# Fitting a helical minibinder to a Caulobacteraceae nuclease domain

A leucine in one of the target's loops stood out at this site, with side chains from both binder helices gathered around it. The target was a Phage-Barnase-EndoU-ColicinE5/D-RelE like nuclease 3 domain-containing protein from Caulobacteraceae, possibly just one domain of it.

Target sequence: MAKYRPLACGPVAVAKVNEAWGLNLPPGNAYFSASAQEHAEDRHPVEFATCVANIDRILQFPEWVERSPNQRDGFALIRRVNLGKDILLVALKIKPDEQGRYIISSTYKVTPHDIETRVSKGYAKPV

Starting minibinder, 63 residues: MIEELVKAYQKIYEIFYPPYHKAIVNESKPISEEELSKFKKIKKALTELEEEIEELIKEEKKQ

Structure prediction before any mutation:
């Protein structure tokens, strides 16, 4: 029996991703499977609850968008929450599934230094 | 006053989000749709308050 229910996480701000990276991603909702949730919790147990509780805001109102050369099959949306106490990242597969959903692969916390580094390398852009 | 508002907000946020998380993910102990709706209303109110506090902070920094 799965520990968590699968989550329909709502619309993804693909327009911001498209503008930042010159892409043409279609509109779509994010989906966070039970197994992906358990994986994220296993890897990042401390912040998992906070990430899930804020996942809709991260997806719809990101402050940074990321496309890493090391993971071309995905992108990430990043947002501050709790008045900047935490910066949260949601990683998604870039190709929608057969139902047109963007599959969330992971979610975790990043530091301001992590963001500065990713922006300086051109892997992330403010939006 | 802004520093006190930030601390108060962060305390409310930290009280609220663990039970909110459990409400949206737990399969074995689902809450009613009515209770979930109440959680969602509180989350919306907290989100709006956060945005207003952020605006106060921005206005202070422009001095």
């Amino acid at each position: 029996m799965a520990k968590y229910r699968p989550l329909a996480c709502g619309p993804v701000a693909v327009a911001k991703v498209n503008e930042a990276w010159g892409l043409n991603l279609p509109p779509g909702n994010a989906y966070f499977s039970a197994s992906a949730q358990e994986h994220a919790e296993d890897r990042h147990p401390v912040e998992f609850a906070t990430c899930v509780a804020n996942i809709d805001r991260i997806l719809q109102f990101p402050e940074w968008v990321e496309r890493s050369p090391n993971q071309r099959d995905g992108f990430a949306l990043i947002r501050r929450v709790n008045l900047g106490k935490d910066i949260l990242l949601v990683a998604l597969k870039i190709k929608p599934d057969e139902q047109g959903r963007y599959i969330i692969s992971s979610t975790y916390k990043v530091t301001p230094h992590d963001i500065e580094t990713r922006v300086s390398k051109g892997y992330a852009k403010p939006v | 006053m802004i520093e006190e508002l930030v601390k108060a907000y962060q305390k409310i946020y930290e009280i609220f989000y663990p039970p909110y998380h459990k409400a949206i993910v737990n399969e074995s102990k689902p809450i009613s749709e009515e209770e979930l709706s109440k959680f969602k209303k509180i989350k919306k109110a907290l989100t709006e308050l956060e945005e207003e506090i952020e605006e106060l902070i921005k206005e202070e920094k422009k001095q």

That leucine, target L83, touched binder V6, Y9, E50, I53 and E54. The binder's first helix continued across a helical patch of the target, F48 to R57, and ended beside the target's N-terminal loop. All structures and effects here came from computer prediction, not measurement. Each variant was made from and compared with the best design so far, called the template.

## 1. Y9V

Binder Y9, in the first helix, rested against target L83. Shrinking it to valine had a negative predicted effect. Valine still reached L83, but hydrogen bonds shifted nearby: binder Y13 lost its bond to target N54, while binder Y17 gained bonds to target N54 and N82. The larger ring probably covered the leucine better, and Y9 stayed.

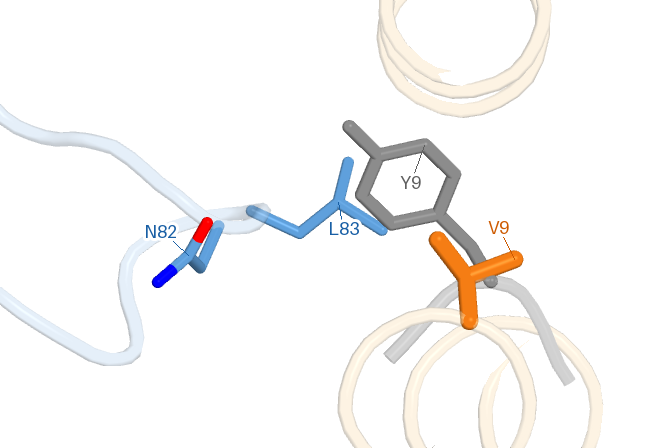
Y9V beside target N82 and L83, with the old side chain gray, the new one orange and target residues blue. The close-ups each come from a single predicted structure, whose polar contacts are dashed; the discussion ignores those that don't recur across predictions.

## 2. E27L

E27, in the binder's loop, lay against target Y4 and R5. The predicted effect of leucine was neutral, so the template stood. Leucine additionally touched target A2 and K3, but extra contact with a presumably exposed chain end may have been worth little.

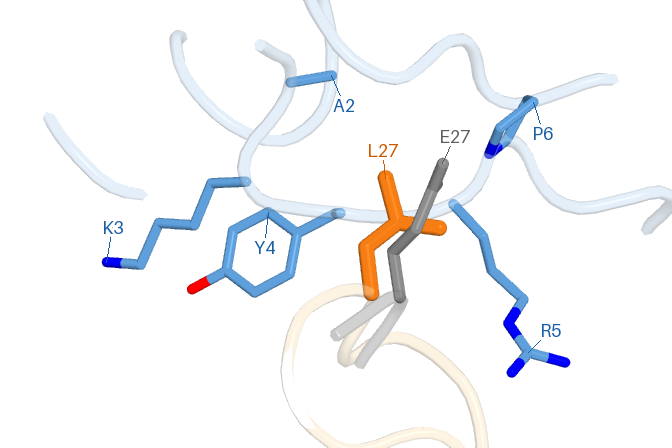
E27L with target residues A2 through P6.

## 3. H21M

Binder H21, late in the first helix, faced target F48, A49 and V52. With methionine the predicted effect was positive, and this variant became the template. The partners were unchanged and all nonpolar, which suggested that the polar, rigid histidine ring had suited them less well than a flexible hydrophobic chain.

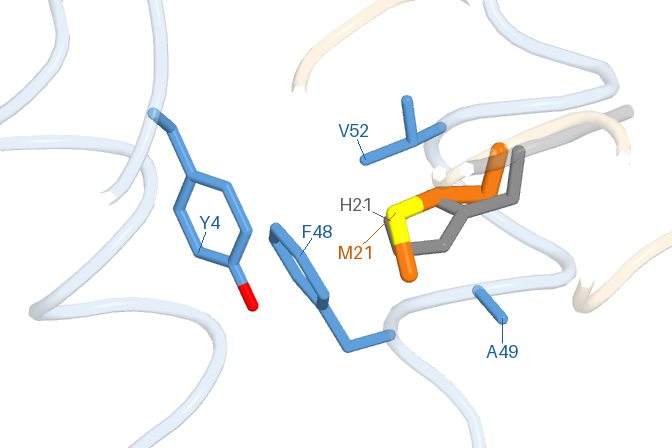
H21M among target Y4, F48, A49 and V52.

## 4. V25D

At the end of that helix, binder V25 touched target Y4 and L7 and shared a backbone hydrogen bond with target R5. Aspartate had a strongly negative predicted effect and was dropped. The binder could not be placed reliably, leaving no contacts to interpret. One possible cost was pulling a charged group out of water and into a partly nonpolar setting.

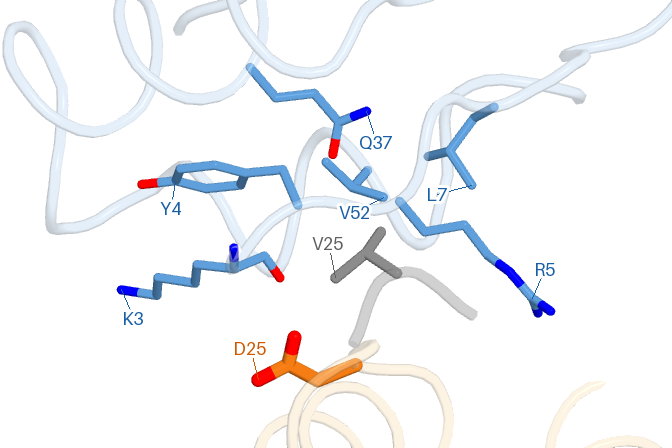
V25D near target Y4, R5, L7, Q37 and V52.

## 5. Q10L

Binder Q10, in the first helix, lay against target N82 and K85 and hydrogen-bonded to the N82 backbone. Replacing it with leucine gave a large negative predicted effect, so glutamine remained. Leucine kept both neighbours but could not make the bond, and binder Y13 switched its hydrogen bond from target N54 to N82. A wholly nonpolar side chain probably matched this polar loop poorly.

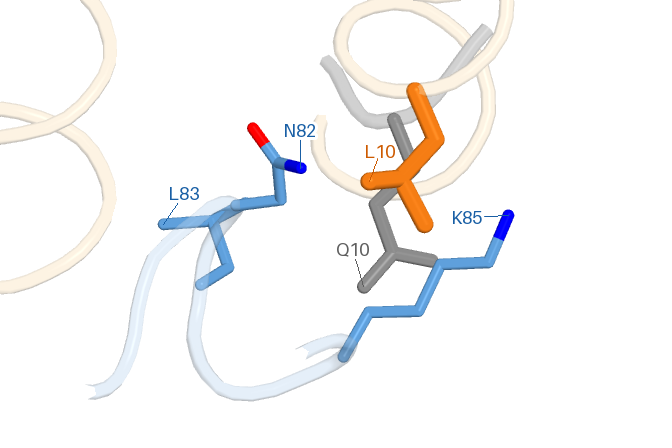
Q10L beside target N82, L83 and K85.

## 6. I24L

Binder I24, near the first helix's end, touched target V52, and its backbone hydrogen-bonded to target R5. The predicted effect of leucine was positive, and the template now carried H21M+I24L. The side chain moved from V52 to target L7. Binder A23 gained a backbone bond to R5 and binder V25 reached target Q37, although binder M21 left target F48. Leucine branches farther from the backbone than isoleucine, which may have let the helix tip settle more comfortably.

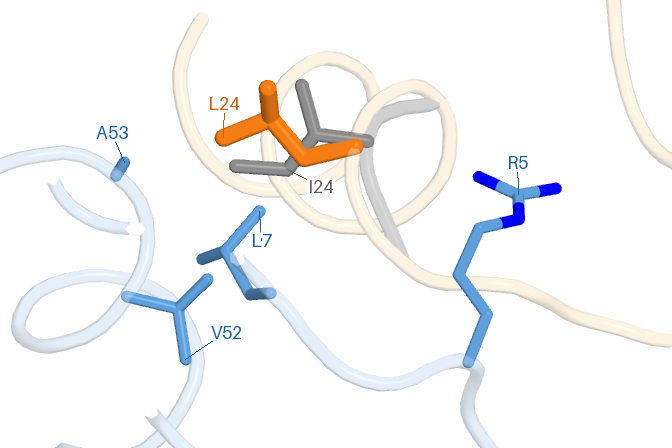
I24L with target R5, L7, V52 and A53.

## 7. V25S

Binder V25 now sat among target Y4, L7 and Q37, still paired with the backbone of target R5. For serine, the predicted effect was strongly negative, and valine was retained. Of those partners serine kept only Y4, and binder A23 and N26 also lost their backbone bonds to R5. In this template, valine's bulk apparently held the segment in position for hydrogen bonding.

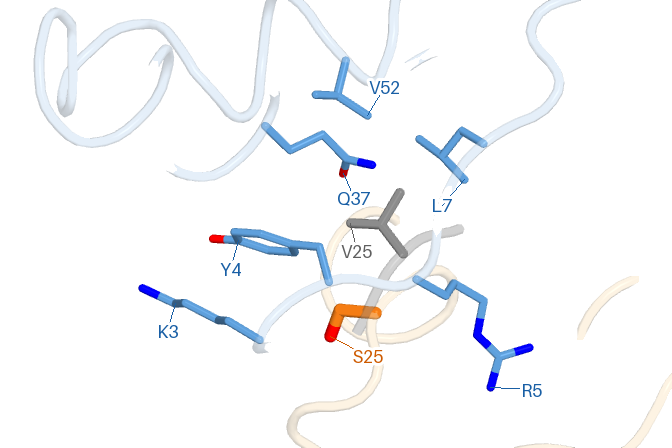
V25S near target Y4, R5, L7, Q37 and V52.

## 8. L24Y

Binder L24 leaned on target L7, with its backbone bonded to target R5. A large negative predicted effect followed its mutation to tyrosine, so leucine stayed. Tyrosine preserved both interactions, but binder A23 and N26 lost their bonds to R5, and binder V25 parted from target Q37. The ring was probably too bulky to fit without displacing its neighbours.

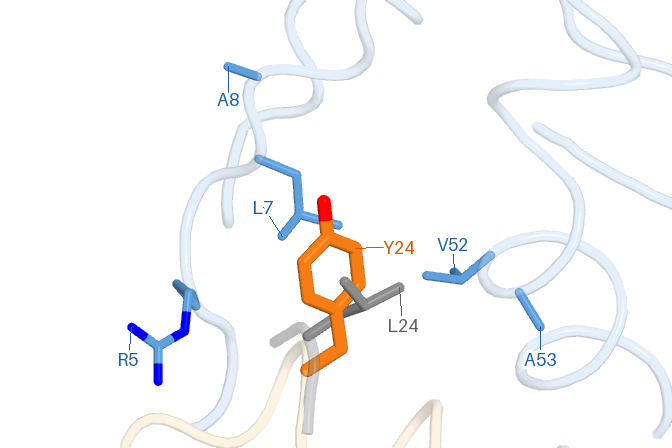
L24Y among target R5, L7, A8, V52 and A53.

## 9. T47W

On the binder's second helix, T47 touched target R57. Tryptophan's predicted effect was negative, and it was not kept. Aromatic rings can stack favorably on arginine, and this one did contact R57. Far away, however, binder V25 left target Q37 and binder E27 lost a backbone bond to target K3, hinting that the large ring had nudged the whole binder.

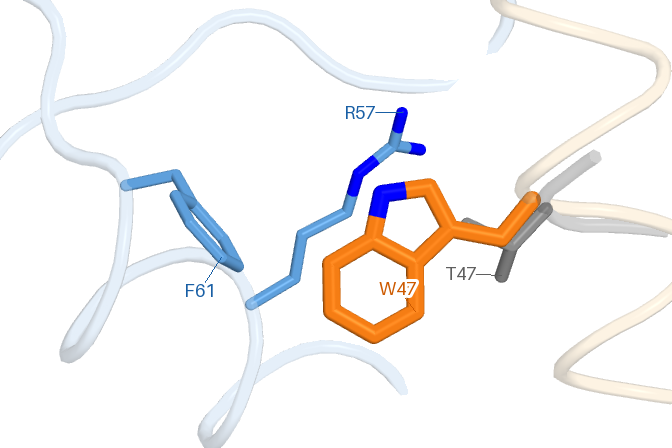
T47W with target R57 and F61.

## 10. E50A

Binder E50, also on the second helix, formed a salt bridge with target R57, hydrogen-bonded to the backbone of target N82 and L83, and touched L83. Cutting it back to alanine was neutral in its predicted effect, leaving the template unchanged. Only the L83 packing survived, but binder E51 took up a salt bridge with R57, which may have offset the loss.

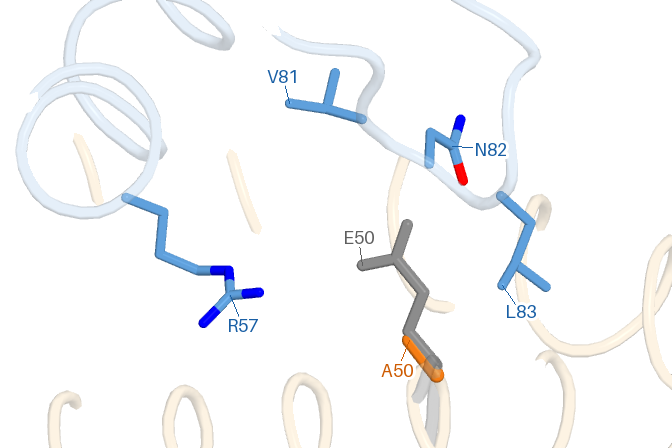
E50A beside target R57, V81, N82 and L83.

## 11. M21G

Binder M21 rested on target A49 and V52, and mutation to glycine removed its side chain. The predicted effect was positive, making G21 with L24 the new template.

Glycine only grazed target A49, V52 and A53, while binder K22 came against A49. Binder A23 and L24 lost their backbone bonds to target R5. Binder E14 traded its salt bridge with target K85 for a hydrogen bond to target N82, moving near the like-charged target D86. These contacts did not readily explain the gain, though removing the side chain may have let the helix sit differently.

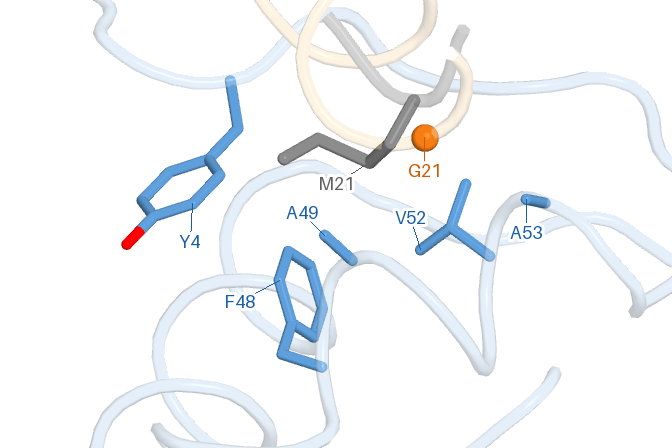
M21G facing target Y4, F48, A49, V52 and A53.

## 12. E14K

Binder E14, midway along the first helix, bonded to target N82 close to the acidic target D86. Reversing its charge with lysine had no appreciable predicted effect, and glutamate stayed. Lysine lost the bond and lay near target K85, seemingly exchanging one repulsion for another along a loop bearing both charges.

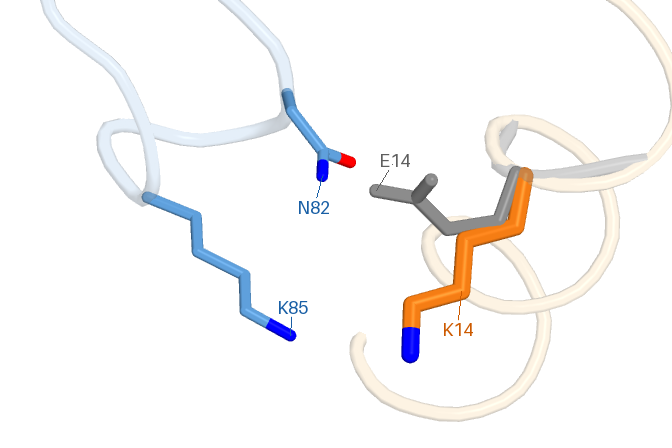
E14K with target N82 and K85.

## 13. E27R

In this template, binder E27 touched target A2, Y4 and R5 and paired with the backbone of target K3. Arginine proved neutral in the prediction and was not carried forward. It touched target M1 and Y4 and bonded to the A2 backbone. Elsewhere, binder E14 regained its salt bridge with target K85, while binder T47 left target R57. The target's N-terminus appeared to accommodate quite different side chains.

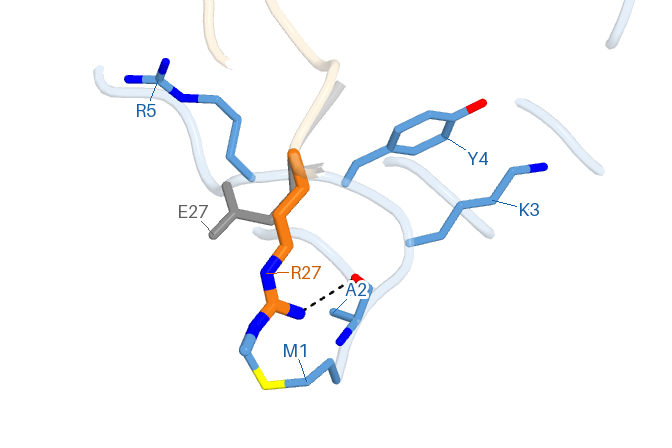
E27R alongside target residues M1 through R5.

## 14. V25S

With G21 in place, binder V25 lay on target F48 and V52 and kept its backbone bond to target R5. This time serine's predicted effect was neutral, and the template kept valine. Serine preserved the R5 bond and added a hydrogen bond to target Q37, perhaps compensating for the lost packing. The contrast with variant 7 suggested that glycine at 21 had changed what this position needed.

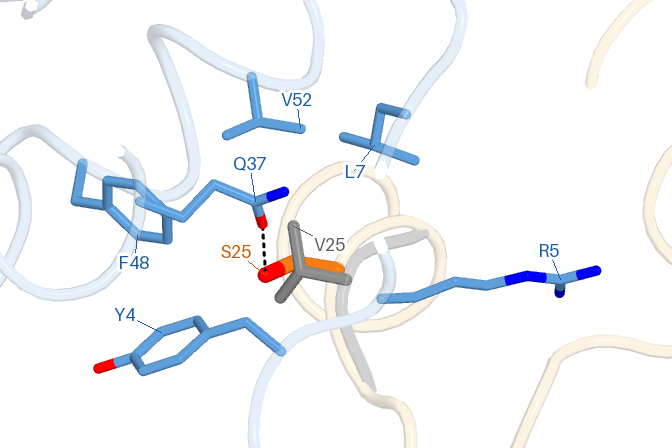
V25S among target Y4, R5, L7, Q37, F48 and V52.

## 15. E50V

Binder E50 still linked target R57 to the backbone of target N82 and L83. The predicted effect of valine was strongly negative, so glutamate remained. No dependable arrangement of the complex emerged. Since alanine had been tolerated, lost charge alone was an unlikely explanation. Valine's branching next to the backbone may have fitted the helix poorly, or the G21 template may have relied more on E50.

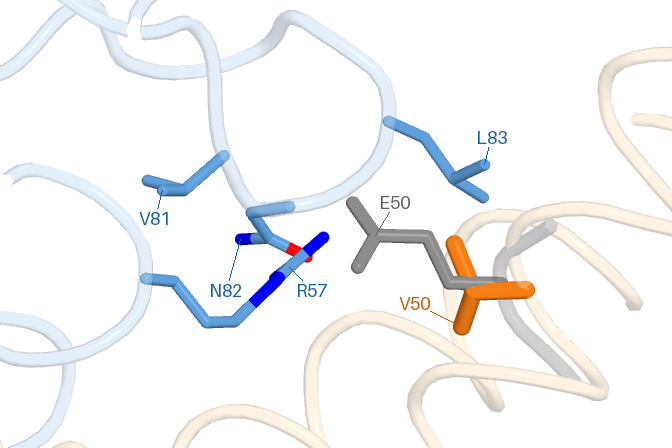
E50V, laid onto the earlier design's pose, with target R57, V81, N82 and L83.

## 16. Q10T

Binder Q10 touched target N82 and hydrogen-bonded to its backbone. Threonine made little predicted difference and was not adopted. It rested on target K85 instead, and binder E14 also lost its bond to N82. The glutamine's bond thus seemed dispensable, at least in this template, and leucine's earlier penalty may have owed more to its nonpolar bulk.

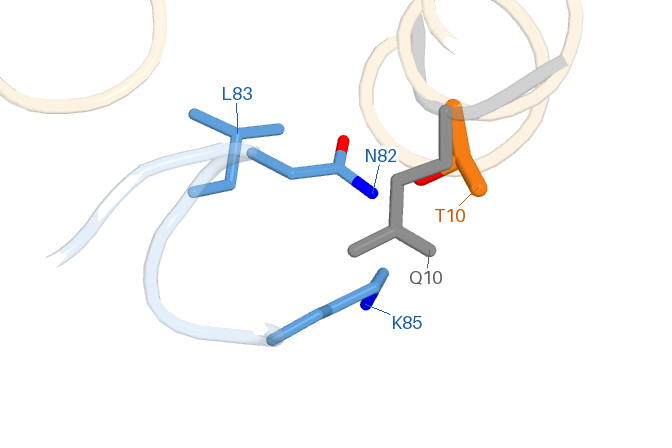
Q10T beside target N82, L83 and K85.

## The resulting design

The best design overall was: MIEELVKAYQKIYEIFYPPYGKALVNESKPISEEELSKFKKIKKALTELEEEIEELIKEEKKQ

It carried H21G+I24L, with position 21 having passed through methionine. Relative to the start, the combined predicted effect was strongly positive, and the interface was modelled with confidence.

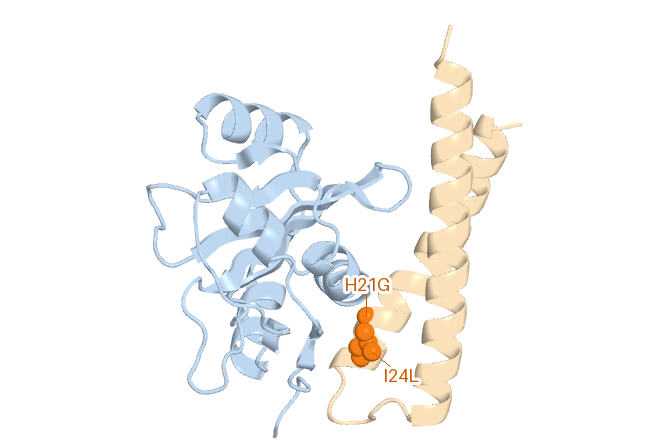
The whole final complex, with the target pale blue, the binder pale orange and the changes H21G+I24L marked as orange spheres.

## What this target wanted from a binder

The predictions favored a design that enclosed target L83 with binder V6, Y9, E50, I53 and E54, with tyrosine preferred over valine at 9. Binder Y13, Y17 and Y20 covered the helical patch, and binder K43 paired with target D56, although those positions were never varied.

The gains came near the end of the first helix. There the predictions favored glycine at binder position 21, opposite target A49 and V52, and leucine over isoleucine or tyrosine at 24. Valine was the dependable choice at 25, where the backbone paired with target R5, and serine matched it only alongside G21. A polar side chain suited binder position 10, glutamate was a safe choice at 50, and positions 14 and 27 tolerated the replacements tried.

The choices to avoid, each predicted in a single template, were valine at 9 or 50, leucine at 10, aspartate at 25, and bulky aromatic rings at 24 or 47.